# Design review: a minibinder against a 2Fe-2S ferredoxin-type protein

The target was a 2Fe-2S ferredoxin-type domain-containing protein from Pseudomonadota: MPRIKFVEHDGTVHEVDVDSGSSLMKAAIDNLVPGIDADCGGECSCATCHVVLTDDWFKRLGSPVDREEEMLDMNPERRDTSRLSCQIRISEELEGIEVLLPEFQF

The starting design was a 63-residue minibinder: NREEELERYLKAFVKRLNFLRRNGMEGRKRRVIEIMAAFMRKRGFDVSFEDLEEFYRIVEALQ

This is the structural model for those sequences.
Amino acid sequence: MPRIKFVEHDGTVHEVDVDSGSSLMKAAIDNLVPGIDADCGGECSCATCHVVLTDDWFKRLGSPVDREEEMLDMNPERRDTSRLSCQIRISEELEGIEVLLPEFQF
Amino acid sequence: NREEELERYLKAFVKRLNFLRRNGMEGRKRRVIEIMAAFMRKRGFDVSFEDLEEFYRIVEALQ
């Protein structure tokens, strides 16, 4: 079970252990981590599951493409290492990932 | 610079609201305007909910 570290914009840390196979968004919601709205239920249609990764983790996971890129492009708070958490599937390689939650979900 | 920053925010805002309209998600429109106003004010722009609402109404009419 990889350990995920969600960090709120004010610095509050939520460390959770989650099973592989579900999305990063679902892990945050199931563990009551605030800061992700998830209006679209994980289908990449609402952009309310925005997260920011560290440079290292972004390089390892890769850049958003296609629909995810389009959704992020309409987010004014988008950073260079932004991803949609509904598009990141949890696996053992995510052990110790730090996931930064933005102040706003648009 | 501030003008480029403002332009970037407003472009993203218009794209987001157009997306909501195209996808039948107009129920979120009011919430997105509220959030955008709060976001822009926190970045030092003197913008209200009503300013953004009117801005989009004008842009929508021109599209």

The site combined a helical stretch of the target around Met71 and Met74 with loops carrying Asp39, Ser45, Cys46, Pro76, Glu77 and Glu103 to Phe106. The binder's first helix laid Tyr9, Ala12, Arg16 and Phe19 along the target's methionines and Pro76. Its second helix set Ile35, Met36 and Phe39 against the target's Pro76, Phe104 and Phe106, while Lys15, Arg28 and Lys42 of the binder formed salt bridges around the edges.

All structures and effects on binding were computed, and none was tested by experiment. Each variant was built on, and compared with, the best design up to that point, called the reference.

## Met25→Leu/Arg28→Glu

The Met25→Leu/Arg28→Glu variant was predicted to bind about as strongly as the starting design, which remained the reference. In the binder's loop, Met25 had rested on the target's Cys46, whereas leucine found no lasting partner. Arg28, in the second helix, had formed salt bridges with the target's Asp37 and Asp39 and hydrogen bonds to the backbone of Gln105 and Phe106. Glutamate gave these up and put a negative charge near Asp39, and the binder's Phe19 also left the target's Ser45. The contacts did not explain why these losses were tolerated.

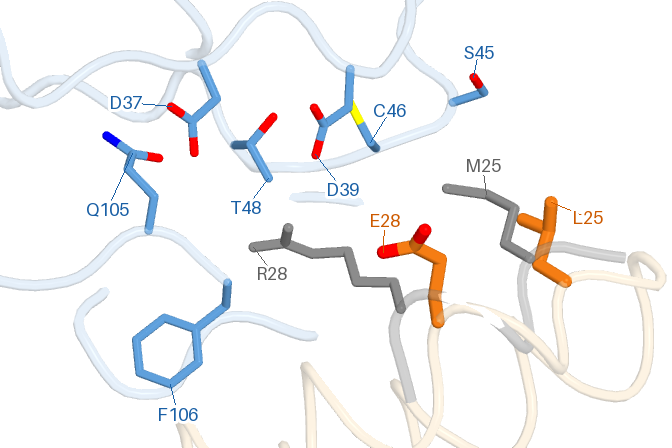
Met25→Leu/Arg28→Glu near the target's Asp37, Asp39, Cys46 and Phe106, with old side chains in gray, new ones in orange and target residues in blue. Throughout, dashed lines are the polar contacts of just the one model drawn; the discussion ignores those that don't recur across predictions.

## Ala12→Gly

As a variant of the reference, Ala12→Gly was a weaker binder in the model and was dropped. Ala12, in the first helix, had sat against the target's Met74 and Pro76, but glycine only grazed Met74. A new contact between the binder's Arg28 and the target's Thr48 did not compensate. Removing the methyl group probably left this nonpolar patch underfilled, and glycine also tends to destabilize helices.

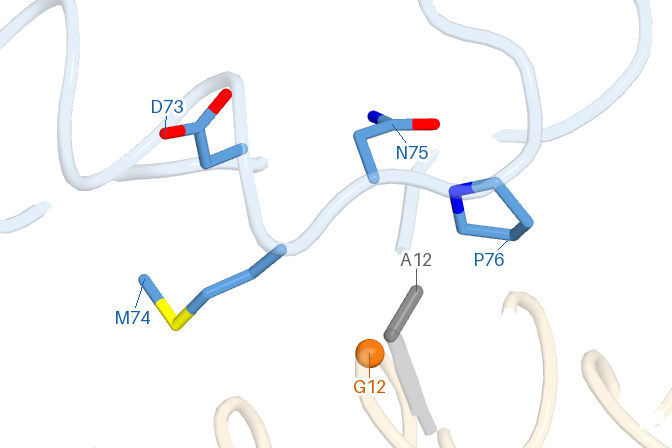
Ala12→Gly beside the target's Met74 and Pro76.

## Met25→Leu

With Met25→Leu alone, predicted binding went down, and the reference stood. The loop again lost its contact with the target's Cys46, and the binder's Arg28 lost its salt bridge to the target's Asp39. Methionine's longer, flexible chain may have reached a surface that branched leucine could not. Since the same substitution had been neutral alongside Arg28→Glu, the glutamate appeared to offset its cost.

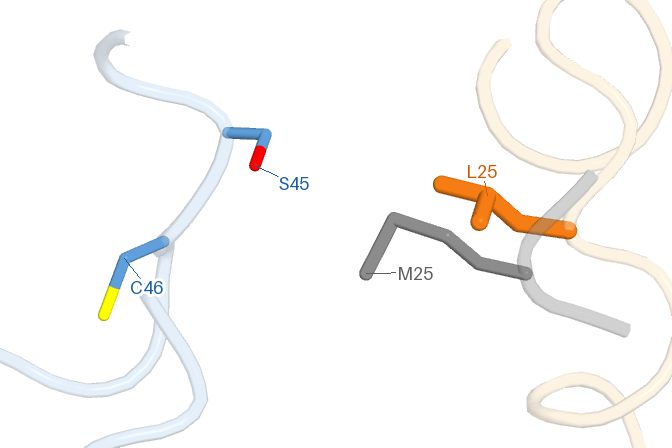
Met25→Leu near the target's Ser45 and Cys46.

## Ala12→Tyr

Should Ala12→Tyr be made, the model indicated, recognition of the target would deteriorate sharply, so it was not kept. The variant could not be placed reliably on the target, leaving no new contacts to read. A rigid aromatic ring was probably too bulky for the space alanine had occupied against the target's Met74 and Pro76.

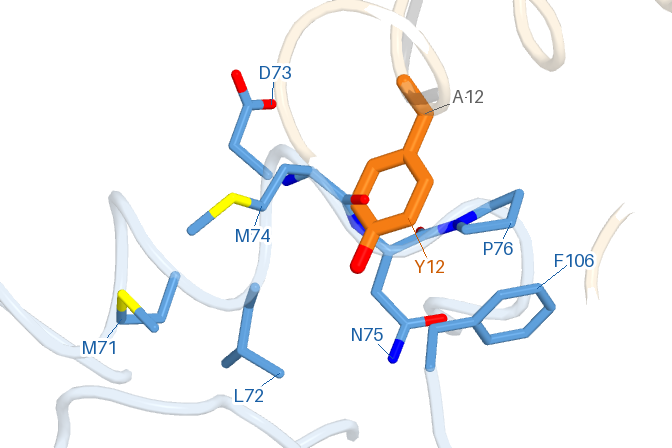
Ala12→Tyr, with the variant laid onto the earlier design's pose, near the target's Met74, Asn75 and Pro76.

## Phe19→Val/Arg28→Phe

The Phe19→Val/Arg28→Phe variant was expected to bind far less strongly and was discarded. Phe19, in the first helix, had covered the target's Ser45, Met71 and Met74, and Arg28 had supplied salt bridges and backbone hydrogen bonds. The modelled complex was too uncertain to show what replaced them. Valine would cover much less of the methionines than a phenyl ring, a plausible cause, although neither substitution was tested alone.

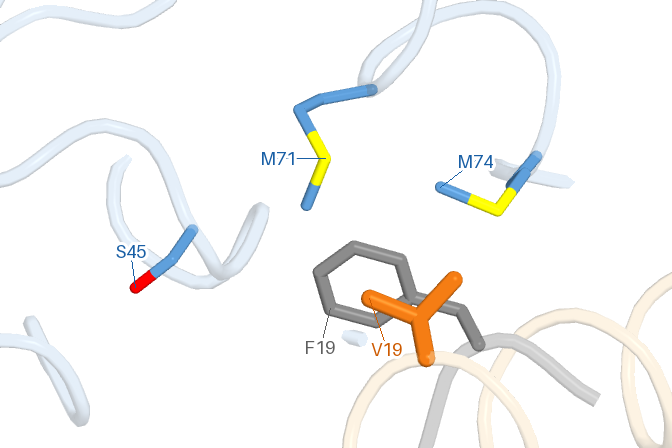
Phe19→Val beside the target's Ser45, Met71 and Met74.

## Ala12→Trp/Phe19→Tyr

Ala12→Trp/Phe19→Tyr was a much weaker binder by prediction and was also set aside. Both original residues had touched the target's Met74, and the variant gave no dependable binding arrangement. Tryptophan probably crowded position 12, as tyrosine seemed to have done. The hydroxyl added at position 19 may also have suited the methionine surface poorly, but its effect could not be separated.

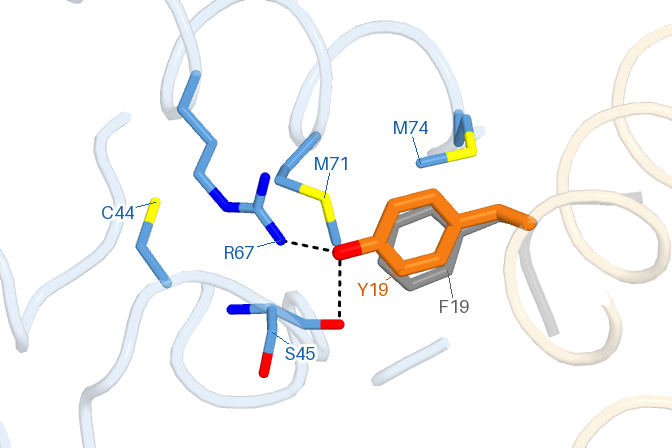
Phe19→Tyr near the target's Ser45, Arg67, Met71 and Met74.

## Ala12→Val/Phe19→Leu

When Ala12→Val/Phe19→Leu was made, computed binding went down, and the reference was unchanged. Once more the model could not settle how the binder sat, so the fate of its contacts with the target's Met71, Met74 and Pro76 was unknown. Valine branches next to the backbone and fits helices poorly, while leucine lacks phenylalanine's broad face. Either could have contributed.

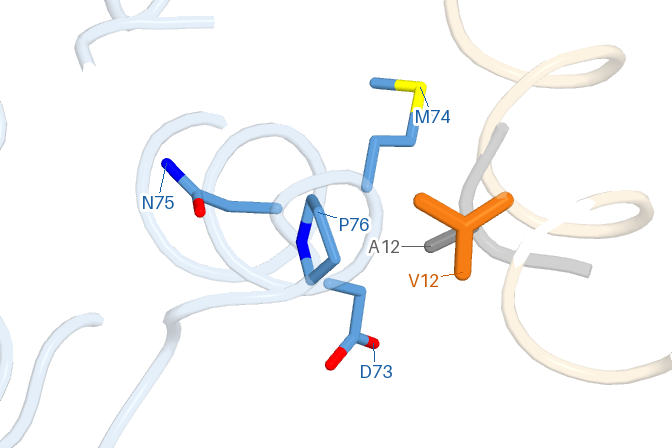
Ala12→Val beside the target's Met74 and Pro76.

## Tyr9→Trp/Met36→Val

With Tyr9→Trp/Met36→Val, recognition was predicted to deteriorate, and the pair was rejected. Tyr9, in the first helix, had touched the target's Pro76, and tryptophan extended this to Glu77 and Phe106. In the second helix, valine kept Met36's contact with the target's Phe106 but no longer reached Pro76.

The binder's Arg16 gained contact with the target's Phe106, but both it and Ala12 left the target's Met74, and the binder's Lys15 lost its salt bridge to the target's Asp73. The pair seemed to have drawn the first helix away from Met74, at a cost the added contacts did not repay.

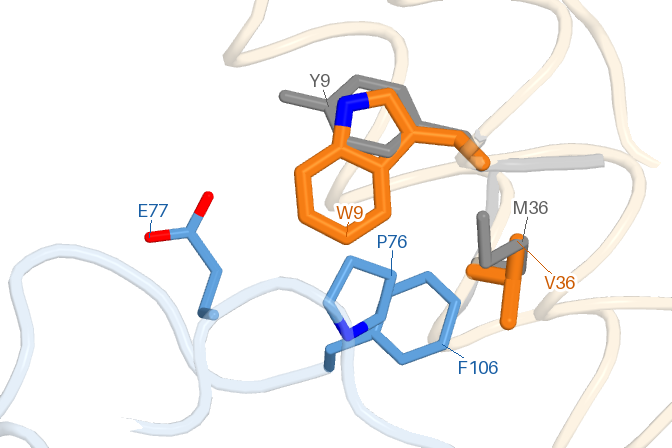
Tyr9→Trp/Met36→Val, with the old binder laid onto the new pose, near the target's Pro76, Glu77 and Phe106.

## Tyr9→Val/Ala12→Met

The Tyr9→Val/Ala12→Met variant was modelled to bind about as strongly as the reference and was not adopted. Valine still touched the target's Pro76, and methionine retained alanine's contacts with Met74 and Pro76. Position 12 could therefore hold a longer, flexible side chain, although a gain there might have been masked by the smaller residue at position 9.

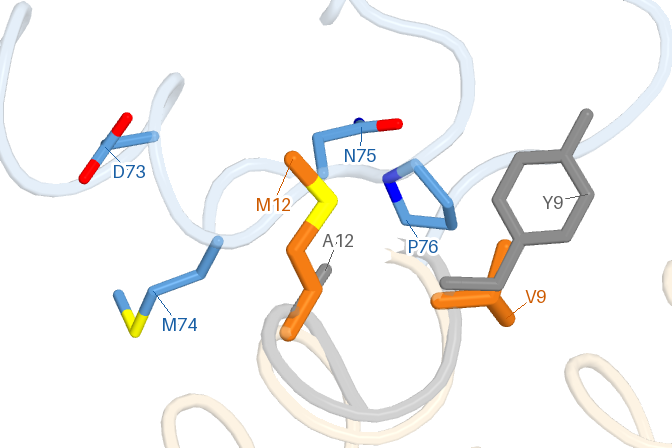
Tyr9→Val/Ala12→Met beside the target's Met74 and Pro76.

## Arg16→Lys/Ile35→Thr

Arg16→Lys/Ile35→Thr was predicted to be a stronger binder and became the new reference. In the first helix, lysine kept arginine's hydrogen bonds to the backbone of the target's Cys46 and Phe106 and its contact with Met74, though it no longer lay against Cys46. In the second helix, threonine touched the target's Phe104 and Phe106 as isoleucine had. The smaller side chains may have fitted more easily, but the contacts showed no clear source of the gain, and neither substitution could be credited alone.

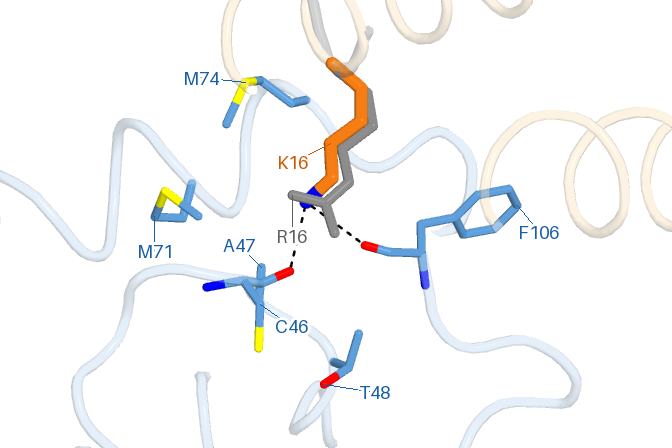
Arg16→Lys among the target's Cys46, Met74 and Phe106.

## Arg31→Lys

With Arg31→Lys, expected binding stayed about level, and arginine was retained. Arg31, in the second helix, had leaned on the target's Asp37 and formed salt bridges with both Asp37 and Asp39. Lysine kept only the bridge to Asp37, suggesting that the fuller pairing added little.

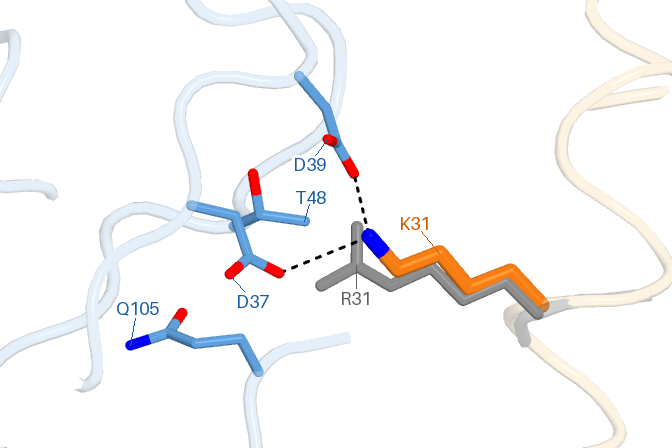
Arg31→Lys near the target's Asp37 and Asp39.

## Arg28→Phe/Met36→Phe

Under Arg28→Phe/Met36→Phe, modelled recognition continued essentially unaltered, as did the reference. Arg28 had touched the target's Cys46 in this reference, whereas phenylalanine only brushed Asp39. Phe36 preserved methionine's contacts with the target's Pro76 and Phe106, so an aromatic ring could be accommodated there. Tolerance of Phe28 also pointed to Phe19→Val as the likelier cause of the earlier large drop, although the backgrounds differed.

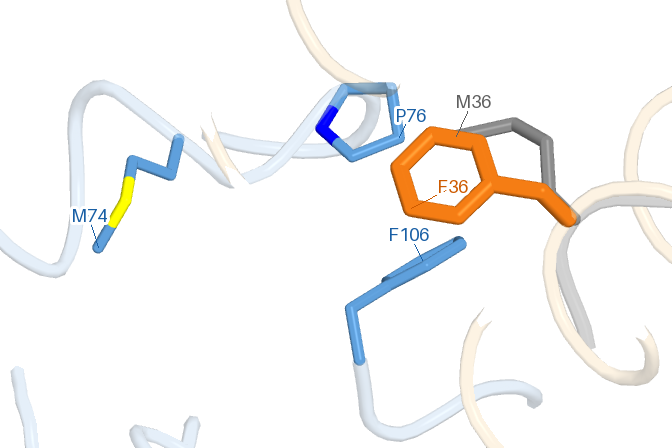
Met36→Phe beside the target's Pro76 and Phe106.

## Ala12→Leu

The Ala12→Leu variant was predicted to bind far more strongly and became the reference. Alanine had reached only the target's Pro76 in the preceding reference, while leucine spanned both Met74 and Pro76. The gain came despite the loss of a hydrogen bond from the binder's Arg8 to the backbone of the target's Pro76. Leucine suits helices, and it probably filled the nonpolar space that glycine and alanine left open without the crowding of an aromatic ring.

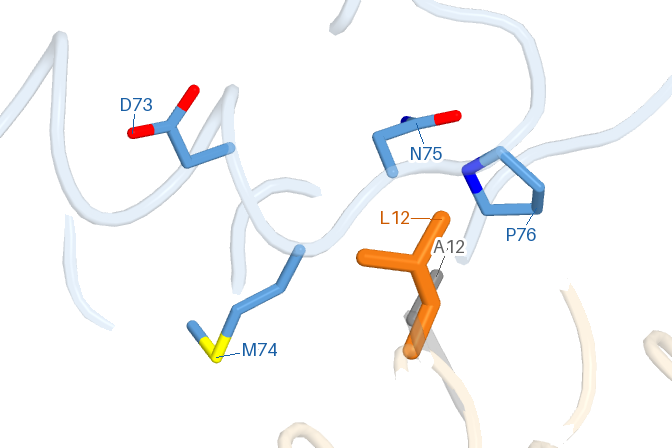
Ala12→Leu beside the target's Met74 and Pro76.

## Arg31→Asn/Met36→Leu

Arg31→Asn/Met36→Leu was computed to be about as effective a binder as the reference and was not carried forward. Asparagine lost Arg31's salt bridges to the target's Asp37 and Asp39 and made no persistent contact. Leu36 kept the target's Phe106 but lost Pro76. The result again suggested that pairing with these aspartates mattered little, perhaps because water competes well for exposed charges.

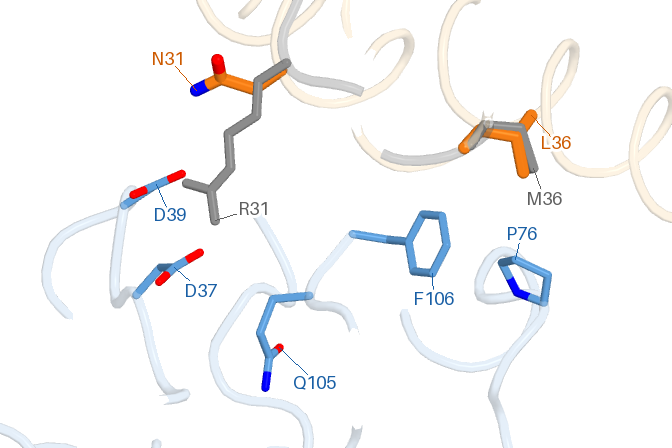
Arg31→Asn/Met36→Leu near the target's Asp37, Asp39, Pro76 and Phe106.

## Arg28→Glu/Met36→Trp

When Arg28→Glu/Met36→Trp was made, predicted binding went up, and this variant became the reference. Arg28 had touched the target's Cys46 and bridged to Asp39, while glutamate placed a like charge beside that aspartate. Tryptophan kept methionine's contacts with the target's Pro76 and Phe106, presumably offering them a broader nonpolar face.

The binder's Arg8 regained its hydrogen bond to the target's Pro76 backbone, and its Lys42 gained contact with the target's Phe104. The binder's Arg31 traded its aspartate salt bridges for a hydrogen bond to the target's Phe106 backbone, and its Lys16 lost the bond to the target's Cys46. The interface appeared to have shifted toward Pro76 and the phenylalanines, though the two substitutions' shares remained unresolved.

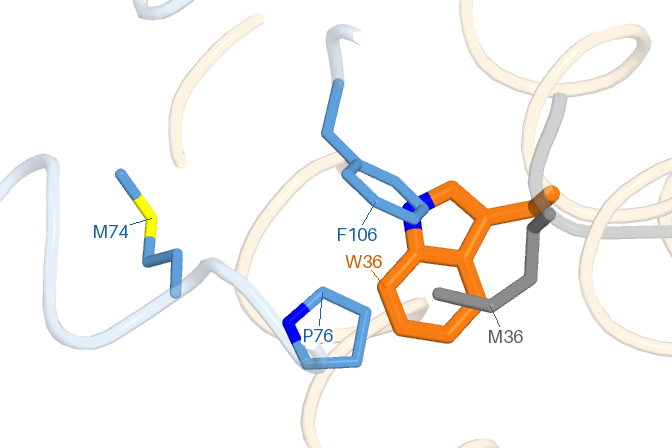
Met36→Trp near the target's Met74, Pro76 and Phe106.

## Leu12→Met/Lys16→Leu

With Leu12→Met/Lys16→Leu, recognition was expected to deteriorate, so the reference was kept. Methionine held the target's Pro76 but lost Met74. Leu16 touched the target's Met74 and Phe106 but could not make lysine's hydrogen bond to the Phe106 backbone. The binder's Arg8 also lost its bond to the target's Pro76, and its Arg43 lost a salt bridge to the target's Glu77. Poorer filling at position 12 and the missing donor at position 16 were both plausible causes.

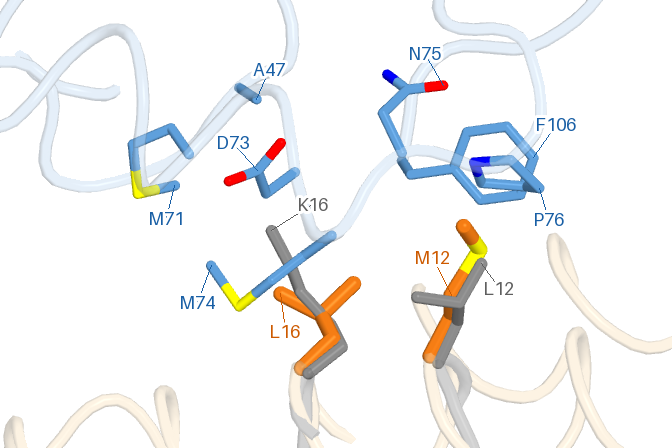
Leu12→Met/Lys16→Leu near the target's Met74, Pro76 and Phe106.

## The final design

The best design carried Ala12→Leu/Arg16→Lys/Arg28→Glu/Ile35→Thr/Met36→Trp. It was predicted to bind far more strongly than the starting design, with a confidently modelled interface.

Final sequence: NREEELERYLKLFVKKLNFLRRNGMEGEKRRVIETWAAFMRKRGFDVSFEDLEEFYRIVEALQ

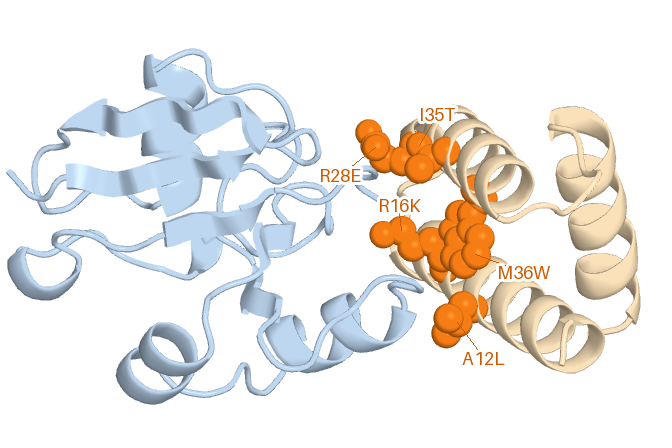
The whole final complex, with the target in pale blue, the binder in pale orange and side chains that differ from the start as orange spheres.

## What the target wants from a binder

The predictions favored close nonpolar coverage of the target's Met71, Met74, Pro76, Phe104 and Phe106. The clearest preference was for a medium-sized aliphatic side chain, leucine, at binder position 12, spanning Met74 and Pro76. They also favored keeping the binder's Phe19 over the methionines and a hydrogen-bond donor such as Lys16 toward the target's Phe106 backbone, though both were changed only in pairs. Met25 in the loop did better than leucine when tested alone.

On the binder's second helix, the favored design set Thr35, Trp36 and Phe39 against the target's Pro76 and phenylalanines. Thr35 and Trp36 each arrived with another substitution, and Phe39 was never varied. Salt bridges from the binder's Arg22, Lys42 and Arg43 to the target's Glu70, Glu103 and Glu77 lined the rim, also without being varied, whereas those from positions 28 and 31 to the target's Asp37 and Asp39 appeared dispensable.

The predictions argued against glycine or large aromatics at position 12, against replacing Phe19, and against new contacts gained at the expense of the binder's hold on the target's Met74.